# A nanobody against 2'-deoxynucleoside 5'-phosphate N-hydrolase 1, one change at a time

The binder, a nanobody, covers a patch of the target built from strand residues in the middle, loops around them, and the tail end of the chain.

Target, 2'-deoxynucleoside 5'-phosphate N-hydrolase 1: MKAYITCPISHTRERLNLLPEIKKIVEARGIEAFVFKEGGTPEEIFQRDYRELKTSDLLIAEVSERSHGVGIEIGLSYALGLKRILLIERGQYVSKLAEGIPDTILIEYKDSQELKELLDNALK
Starting binder: EVQLVESGGGLVQAGGSLRLFCAASGFTSDYKYTAWLRQAPGKRREWVALIWKDGILMYADSVKDRFTISRDNAKNTVSLQMNSLKPEDTAIYFCARSPPGAPALWGQGTQVTVSS

Here is the predicted structure of the unmutated complex.
Amino acid sequence: MKAYITCPISHTRERLNLLPEIKKIVEARGIEAFVFKEGGTPEEIFQRDYRELKTSDLLIAEVSERSHGVGIEIGLSYALGLKRILLIERGQYVSKLAEGIPDTILIEYKDSQELKELLDNALK
Amino acid sequence: EVQLVESGGGLVQAGGSLRLFCAASGFTSDYKYTAWLRQAPGKRREWVALIWKDGILMYADSVKDRFTISRDNAKNTVSLQMNSLKPEDTAIYFCARSPPGAPALWGQGTQVTVSS
């Protein structure tokens, strides 16, 4: 099983600090992890992301801030038949379109410690 | 034609048990996961349990240690053993399976009612 892990990056880099911890939790369960990477031309980024999504079974996306990139990844994950785990900080809101996708696991967290506990428990 | 059919629902007293079944037909062996979800009246559909094709299991916190998902490949079925049932477990239970490269397909659902 393979997971695709992503977060918003356009307005703040605070969410990027979560990705290594999410990767550790996922890999501890024997799940292969791809973590979204910056770098490359827009075409190279899209082609890499699409290829990685196509070969994945699970999308884990932090969604506490608006991001066109994360929105595209969520939409593609539905069409490609991936399972979705969306991680949202308490007090934040995900778009109604993303919330309306059926069979999505939504995990609300107050801080990074709770996020790690809740995600670890969901994957047991 | 691909189909999922849930069965095993019914009325049960609090503290009791039920076993749900999801029969899959027309599916190839090429799928990612089979899941159970539920929807109570006036509530959003919520996830309950998953079994990945490679055998990894996932459970929602609310059902952990009470519900067990399992698979019978010979019968092409997935089951959900529900123990220590509570009135808040009352819902329509759906199974879902993801075909290759396509959104998940859903069964019609089976009603579970837990009386106090």
């Amino acid at each position: 099983m393979k997971a695709y892990i992503t977060c918003p990056i356009s307005h703040t880099r605070e969410r990027l600090n979560l990705l290594p911890e999410i990767k550790k939790i996922v890999e501890a369960r024997g799940i292969e992890a791809f973590v979204f990477k910056e770098g490359g031309t827009p075409e190279e980024i899209f082609q890499r992301d699409y290829r990685e999504l196509k070969t994945s079974d699970l999308l884990i996306a932090e969604v506490s801030e608006r991001s066109h990139g994360v929105g595209i990844e969520i939409g593609l994950s539905y069409a490609l038949g991936l399972k979705r785990i969306l991680l949202i900080e308490r007090g934040q809101y995900v778009s109604k379109l993303a919330e309306g996708i059926p069979d999505t696991i939504l995990i609300e967290y107050k801080d990074s410690q709770e996020l790690k506990e809740l995600l670890d428990n969901a994957l047991k | 034609e691909v189909q999922l059919v849930e069965s095993g629902g019914g009325l049960v007293q609090a503290g009791g048990s039920l076993r749900l079944f999801c029969a899959a037909s027309g599916f190839t062996s090429d799928y990612k996961y089979t899941a159970w979800l539920r929807q109570a009246p006036g509530k959003r559909r919520e996830w309950v349990a998953l079994i990945w094709k490679d055998g990894i299991l996932m459970y929602a916190d609310s059902v952990k240690d009470r519900f067990t998902i399992s698979r019978d490949n010979a019968k092409n079925t997935v089951s959900l053993q529900m123990n220590s049932l509570k009135p808040e477990d009352t819902a329509i239970y759906f199974c879902a399976r993801s075909p290759p490269g396509a959104p998940a397909l859903w069964g019609q659902g089976t009603q579970v009612t837990v009386s106090s």

Both chains are numbered sequentially. The structures and effects described here are all computed by a structural model; they are plausible, but none has been tested by measurement.

On the target, Leu58, Lys83, Ile85 and Ile105 lie in strands. Around them sit the loop residues Met1, Ile31, Asp57, Gly81, Leu82 and Asp103, with Ala122, Leu123 and Lys124 at the chain's end. The patch is therefore part greasy and part charged. In the starting model, the binder's Lys32 forms a salt bridge with target Asp57, its Trp52 and Ile56 cover greasy ground near Met1, and its Pro103 rests on Tyr78 and Ala79. Each round below changes two binder residues in the running best.

1. Are Y33T and S98R, made together, harmful or helpful to the complex with the target? Binder Tyr33 lies against target Lys83 and hydrogen-bonds to Asp103, while Ser98 hydrogen-bonds to the backbone of Gly81. Harmful, by a wide margin, is the prediction, and the running best stays as it was. The model no longer places the binder with confidence, so there are no new contacts to read. Thr has no aromatic ring to lay against Lys83, and Arg is far bulkier than Ser; either could be to blame.

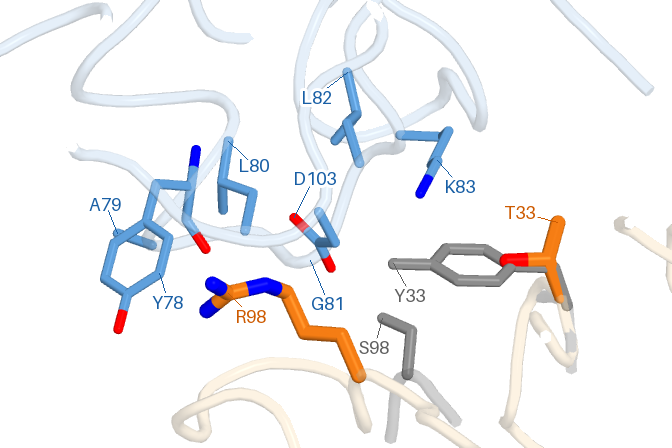
Y33T and S98R laid onto the earlier design's pose, near target Tyr78, Ala79, Leu80, Gly81, Leu82, Lys83 and Asp103, with old side chains gray, new ones orange and target residues blue. The close-ups each come from a single predicted structure, whose polar contacts are dashed; the discussion ignores those that don't recur across predictions.

2. Do W52F and A102R make this binder a better binder? Trp52 lies across target Met1, Asp57, Leu58 and Lys83; Ala102 only grazes the stretch from Tyr78 to Gly81. Yes, a much better one, the model predicts, and both changes carry forward. Phe52 keeps all four of Trp52's neighbors, and the backbone of residue 102 now hydrogen-bonds to that of Gly81. Elsewhere, backbone hydrogen bonds appear from Leu57 to Lys124 and from Tyr59 to Ala122. A smaller ring evidently still covers the patch, but the pair cannot be split to say which change matters more.

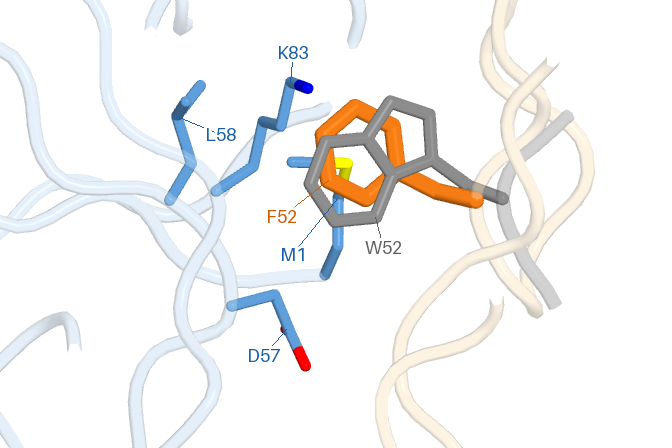
W52F beside target Met1, Asp57, Leu58 and Lys83.

3. Do K32R and Y33W bring about stronger predicted binding than that of the running best? Lys32 hydrogen-bonds to the backbone of target Ser56, pairs with Asp57 and touches Gly81; Tyr33 has the contacts described in round 1. No; predicted binding roughly matches the reference, which stays. Arg32 keeps the salt bridge and reaches the backbone of Lys54, Ser56 and Leu80. Trp33 gives up the hydrogen bond to Asp103, gains one to the backbone of Gly81, and lies against Leu82, Lys83 and Asp103. The longer list of contacts brings no visible profit, and the contacts do not say why.

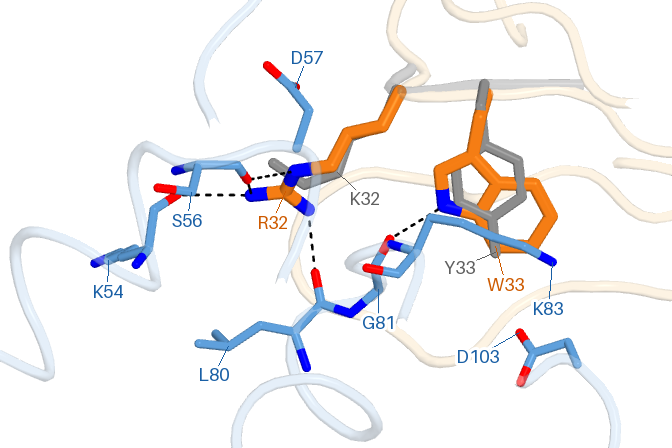
K32R and Y33W beside target Lys54, Ser56, Asp57, Leu80, Gly81, Lys83 and Asp103.

4. Are Y33W, tried again, and Y59D harmful or helpful? Tyr59 hydrogen-bonds through its backbone to target Ala122 and rests on Lys124. Helpful, the model predicts, and both changes join the running best. Trp33 settles as it did in round 3. Asp59 keeps Tyr59's contacts and adds a salt bridge with Lys124. An acid facing a lysine is a natural match, and this may be the source of the gain, though Y33W was not tested alone.

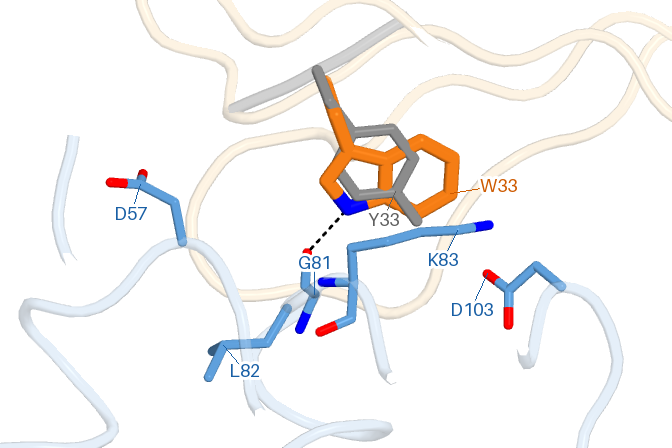
Y33W beside target Asp57, Gly81, Leu82, Lys83 and Asp103.

5. Do F52L and D54L make a better binder? Phe52 covers target Met1, Asp57, Leu58 and Lys83, and Asp54 hydrogen-bonds to the backbone of Met1. No, a far worse one is predicted, and the running best is kept. The model loses its confident placement. Leu has no ring, and at position 54 it cannot make a side-chain hydrogen bond, so both changes plausibly cost something.

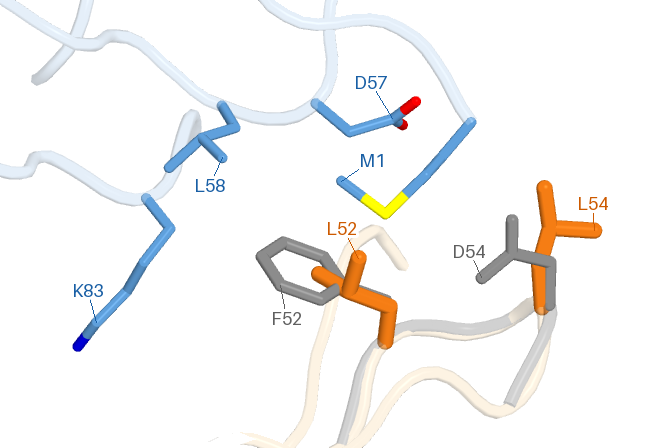
F52L and D54L laid onto the earlier design's pose, beside target Met1, Asp57, Leu58 and Lys83.

6. Do A35G and F52T bring about stronger predicted binding than that of the running best? Ala35 just grazes target Lys83; Phe52 is the broad contact seen in round 5. No, predicted binding weakens greatly, and neither change is kept. Again no dependable pose emerges. Thr is small and partly polar, a poor substitute for an aromatic ring on this ground, which probably counts for more than the slight trim at 35.

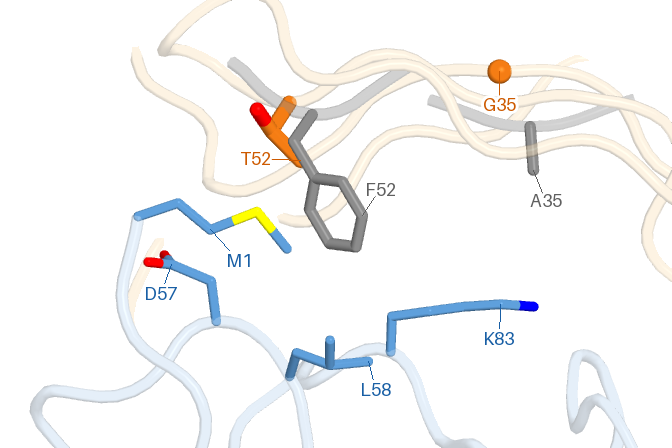
F52T and A35G beside target Met1, Asp57, Leu58 and Lys83.

7. Are F52Y and D59N harmful or helpful? Phe52 holds its four neighbors, and Asp59 its salt bridge with target Lys124. Harmful, and severely so, by the model's prediction; the running best stands. The pose is lost once more. Asn carries no charge, so it cannot replace the salt bridge, while Tyr adds a polar hydroxyl to the ring. Which of the two does the damage remains open.

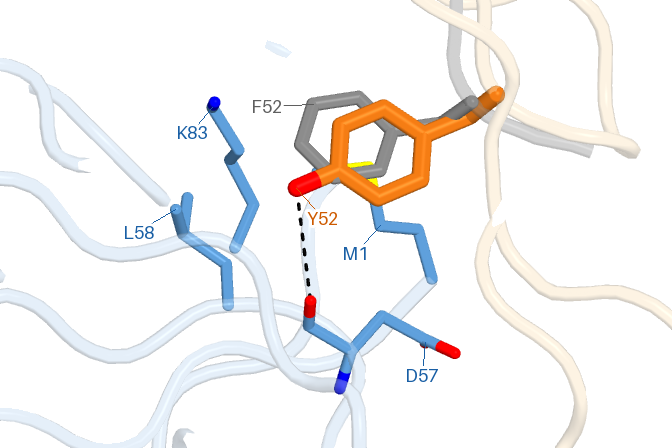
F52Y beside target Met1, Asp57, Leu58 and Lys83.

8. Do G101Q and A104S make a better binder? Gly101 has only fleeting contact with target Ala79 and Leu80, as Ala104 has with Asp103. No, it is predicted to be no different, so the running best remains. Yet both newcomers find partners: Gln101 hydrogen-bonds to the backbone of Lys54, and Ser104 to Asp103. Perhaps these polar bonds merely replace ones made with water, which would leave little net gain.

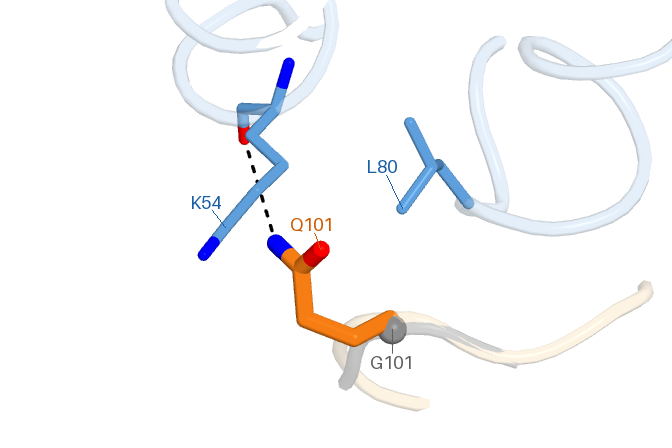
G101Q beside target Lys54 and Leu80.

9. Do I56K and P103V bring about stronger predicted binding? Ile56 nestles against target Met1 and Ile31; Pro103 covers Tyr78 and Ala79. No, binding is predicted to weaken, and the running best is unchanged. Lys56 still touches Met1 and Ile31, and adds Gly30, but it brings a charge to greasy neighbors, a likely handicap. Val103 keeps Tyr78 and loses Ala79, and Leu57's side chain comes away from Lys124.

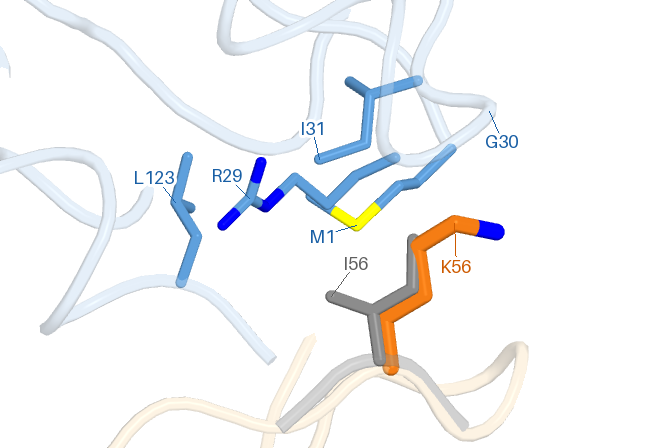
I56K beside target Met1, Arg29, Gly30, Ile31 and Leu123.

10. Are W33E and F52W harmful or helpful? Trp33 hydrogen-bonds to the backbone of target Gly81 and lies against Leu82, Lys83 and Asp103; Phe52 covers its usual patch. Harmful, by a large predicted margin, and neither change is retained. Trp52 recovers all four of Phe52's neighbors, but Glu33 touches only Lys83, and Asp54 loses Met1 altogether. Glu33 also sets a negative charge near Asp103, which may add to the loss of the broad ring.

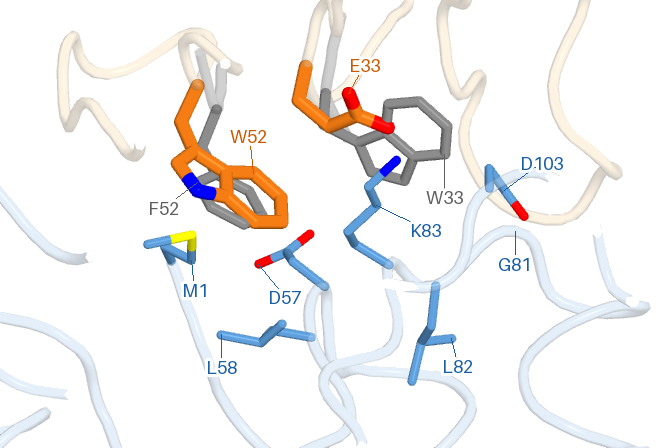
F52W and W33E beside target Met1, Asp57, Leu58, Gly81, Leu82, Lys83 and Asp103.

11. Do R102T and A104V make a better binder? Arg102 skims target Tyr78 through Gly81, and Ala104 skims Asp103. No, a worse one is predicted, and the running best holds. Thr102 has no lasting contact, Val104 gains only a light brush with Tyr78, and Pro103 loses Ala79. Since Arg102 touched so little, the contacts explain this only in part.

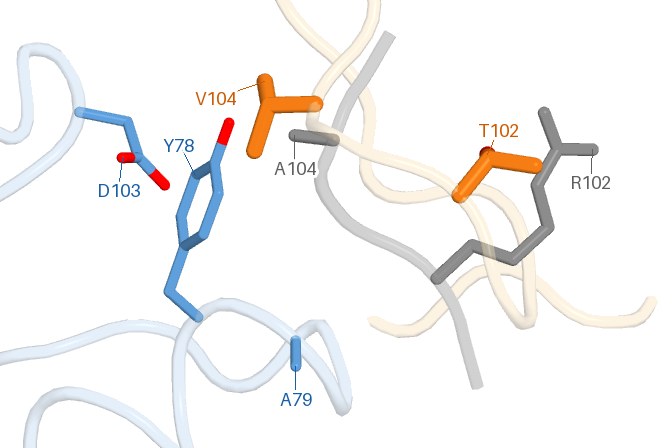
R102T and A104V beside target Tyr78, Ala79 and Asp103.

12. Do W33M and G101L bring about stronger predicted binding? Trp33 has the contacts listed in round 10, and Gly101 little more than a graze. No, predicted binding falls sharply, and the running best stays. No trustworthy pose survives. Met is greasy but lacks Trp's wide ring and its polar NH, so it could not copy the hydrogen bond to Gly81; the share owed to Leu101 is unknown.

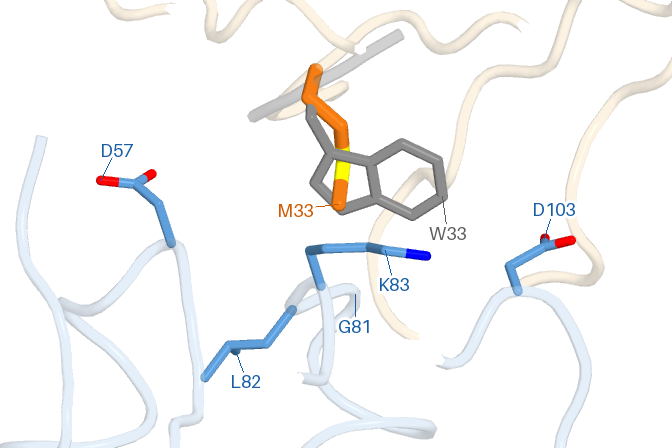
W33M beside target Asp57, Gly81, Leu82, Lys83 and Asp103.

13. Are F52L and L57Y harmful or helpful? Phe52 covers Met1, Asp57, Leu58 and Lys83 of the target; Leu57 rests on Lys124 and hydrogen-bonds to it, backbone to backbone. Harmful, the model predicts, so the running best is kept. Leu52 reaches only Met1 and Leu58, as a smaller side chain without a ring might. Tyr57 holds both of Leu57's contacts, but Asp54 loses its hydrogen bond to Met1 and Asp59 its backbone bond to Ala122.

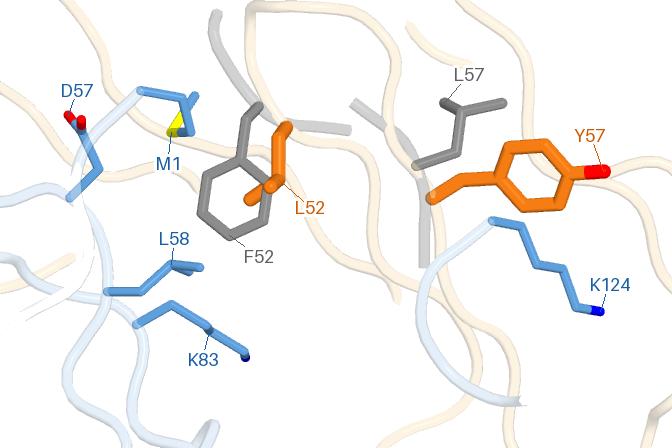
F52L and L57Y beside target Met1, Asp57, Leu58, Lys83 and Lys124.

14. Do L57I and R102P make a better binder? Leu57 holds target Lys124 as in round 13, and Arg102 makes only light contact. No, a far worse one is predicted, and the running best is untouched. Ile57 repeats Leu57's contacts exactly, and Pro102 even settles on Tyr78 and Ala79. But Trp33 leaves Leu82, Ser98 leaves Gly81 and Pro103 leaves Tyr78. Pro is rigid, and may have disturbed the loop around it.

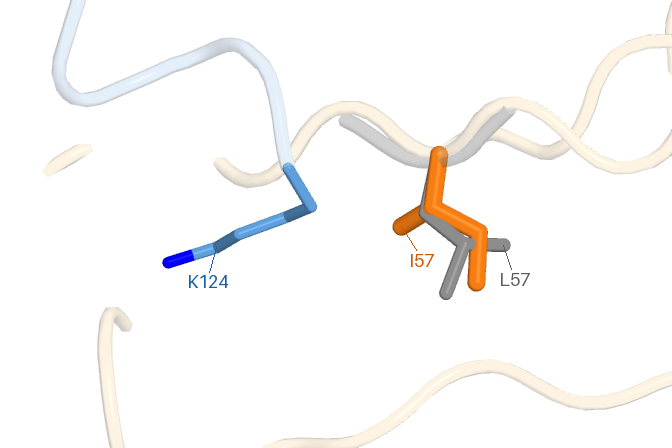
L57I beside target Lys124.

15. Do L57E and P103D bring about stronger predicted binding? Leu57 keeps its hold on target Lys124, and Pro103 covers Tyr78 and Ala79. No, binding is predicted to weaken, and the running best remains. Glu57 does form a salt bridge with Lys124, but Asp103 of the binder scarcely meets Tyr78. Swapping a greasy residue for a charged one there is a likely cost, and the new salt bridge does not make up the deficit.

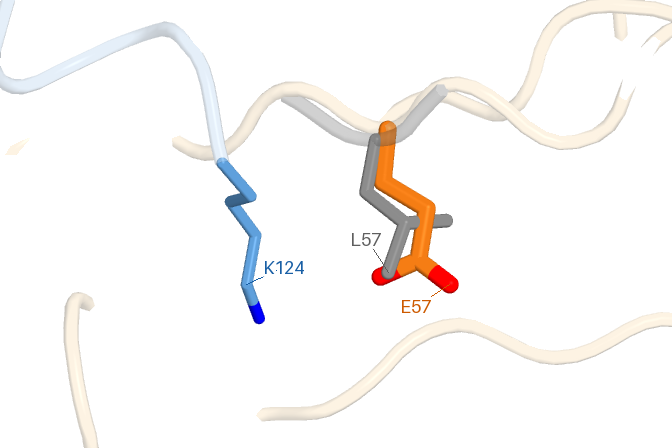
L57E beside target Lys124.

16. Are I56W and L57F harmful or helpful? Ile56 sits on target Met1 and Ile31, and Leu57 on Lys124. Harmful, heavily so by prediction, and neither change is adopted. Trp56 keeps both neighbors and adds Leu123, yet Phe57 has no stable contact, and Asp59 loses its backbone bond to Ala122 and its packing against Lys124. Two bulky rings side by side may crowd this edge.

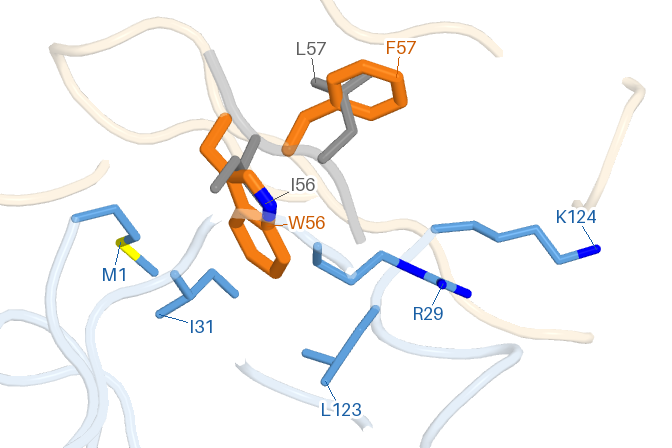
I56W and L57F beside target Met1, Arg29, Ile31, Leu123 and Lys124.

The overall best is thus the design from round 4, which differs from the start by Y33W, W52F, Y59D and A102R. It is predicted to be far better than the start.

Final binder: EVQLVESGGGLVQAGGSLRLFCAASGFTSDYKWTAWLRQAPGKRREWVALIFKDGILMDADSVKDRFTISRDNAKNTVSLQMNSLKPEDTAIYFCARSPPGRPALWGQGTQVTVSS

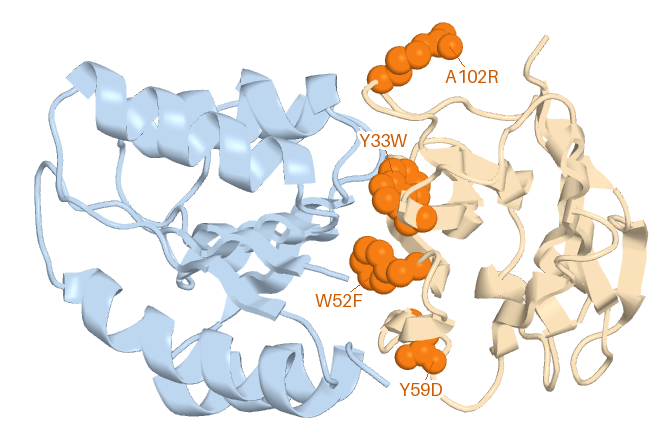
The whole final complex, target pale blue and binder pale orange, with the side chains that differ from the start as orange spheres.

What does this target want from a binder? The predictions favor an aromatic side chain at position 52, over Met1, Asp57, Leu58 and Lys83. Phe serves best so far; Leu, Thr and Tyr appear only in losing pairs. At 33 they favor Trp, which spans Gly81 to Lys83 and Asp103, while Thr, Glu and Met all came with steep losses. Acids suit two places: Asp59 facing Lys124, and Asp54 at the backbone of Met1. A base suits position 32, facing Asp57, where Lys and Arg look equally acceptable.

Greasy residues of modest size are favored at 56, against Met1 and Ile31, and at 57, beside Lys124. Pro103 is best left on Tyr78 and Ala79, and Arg102 kept, though its few contacts do not show why. Positions 101 and 104 tolerate modest polar changes without reward. What to avoid is charge on the greasy spots, loss of the rings at 33 and 52, and faith in contact counts alone: several variants gained a bond and still fell behind. Because changes came in pairs, the blame for any single one often remains unsettled.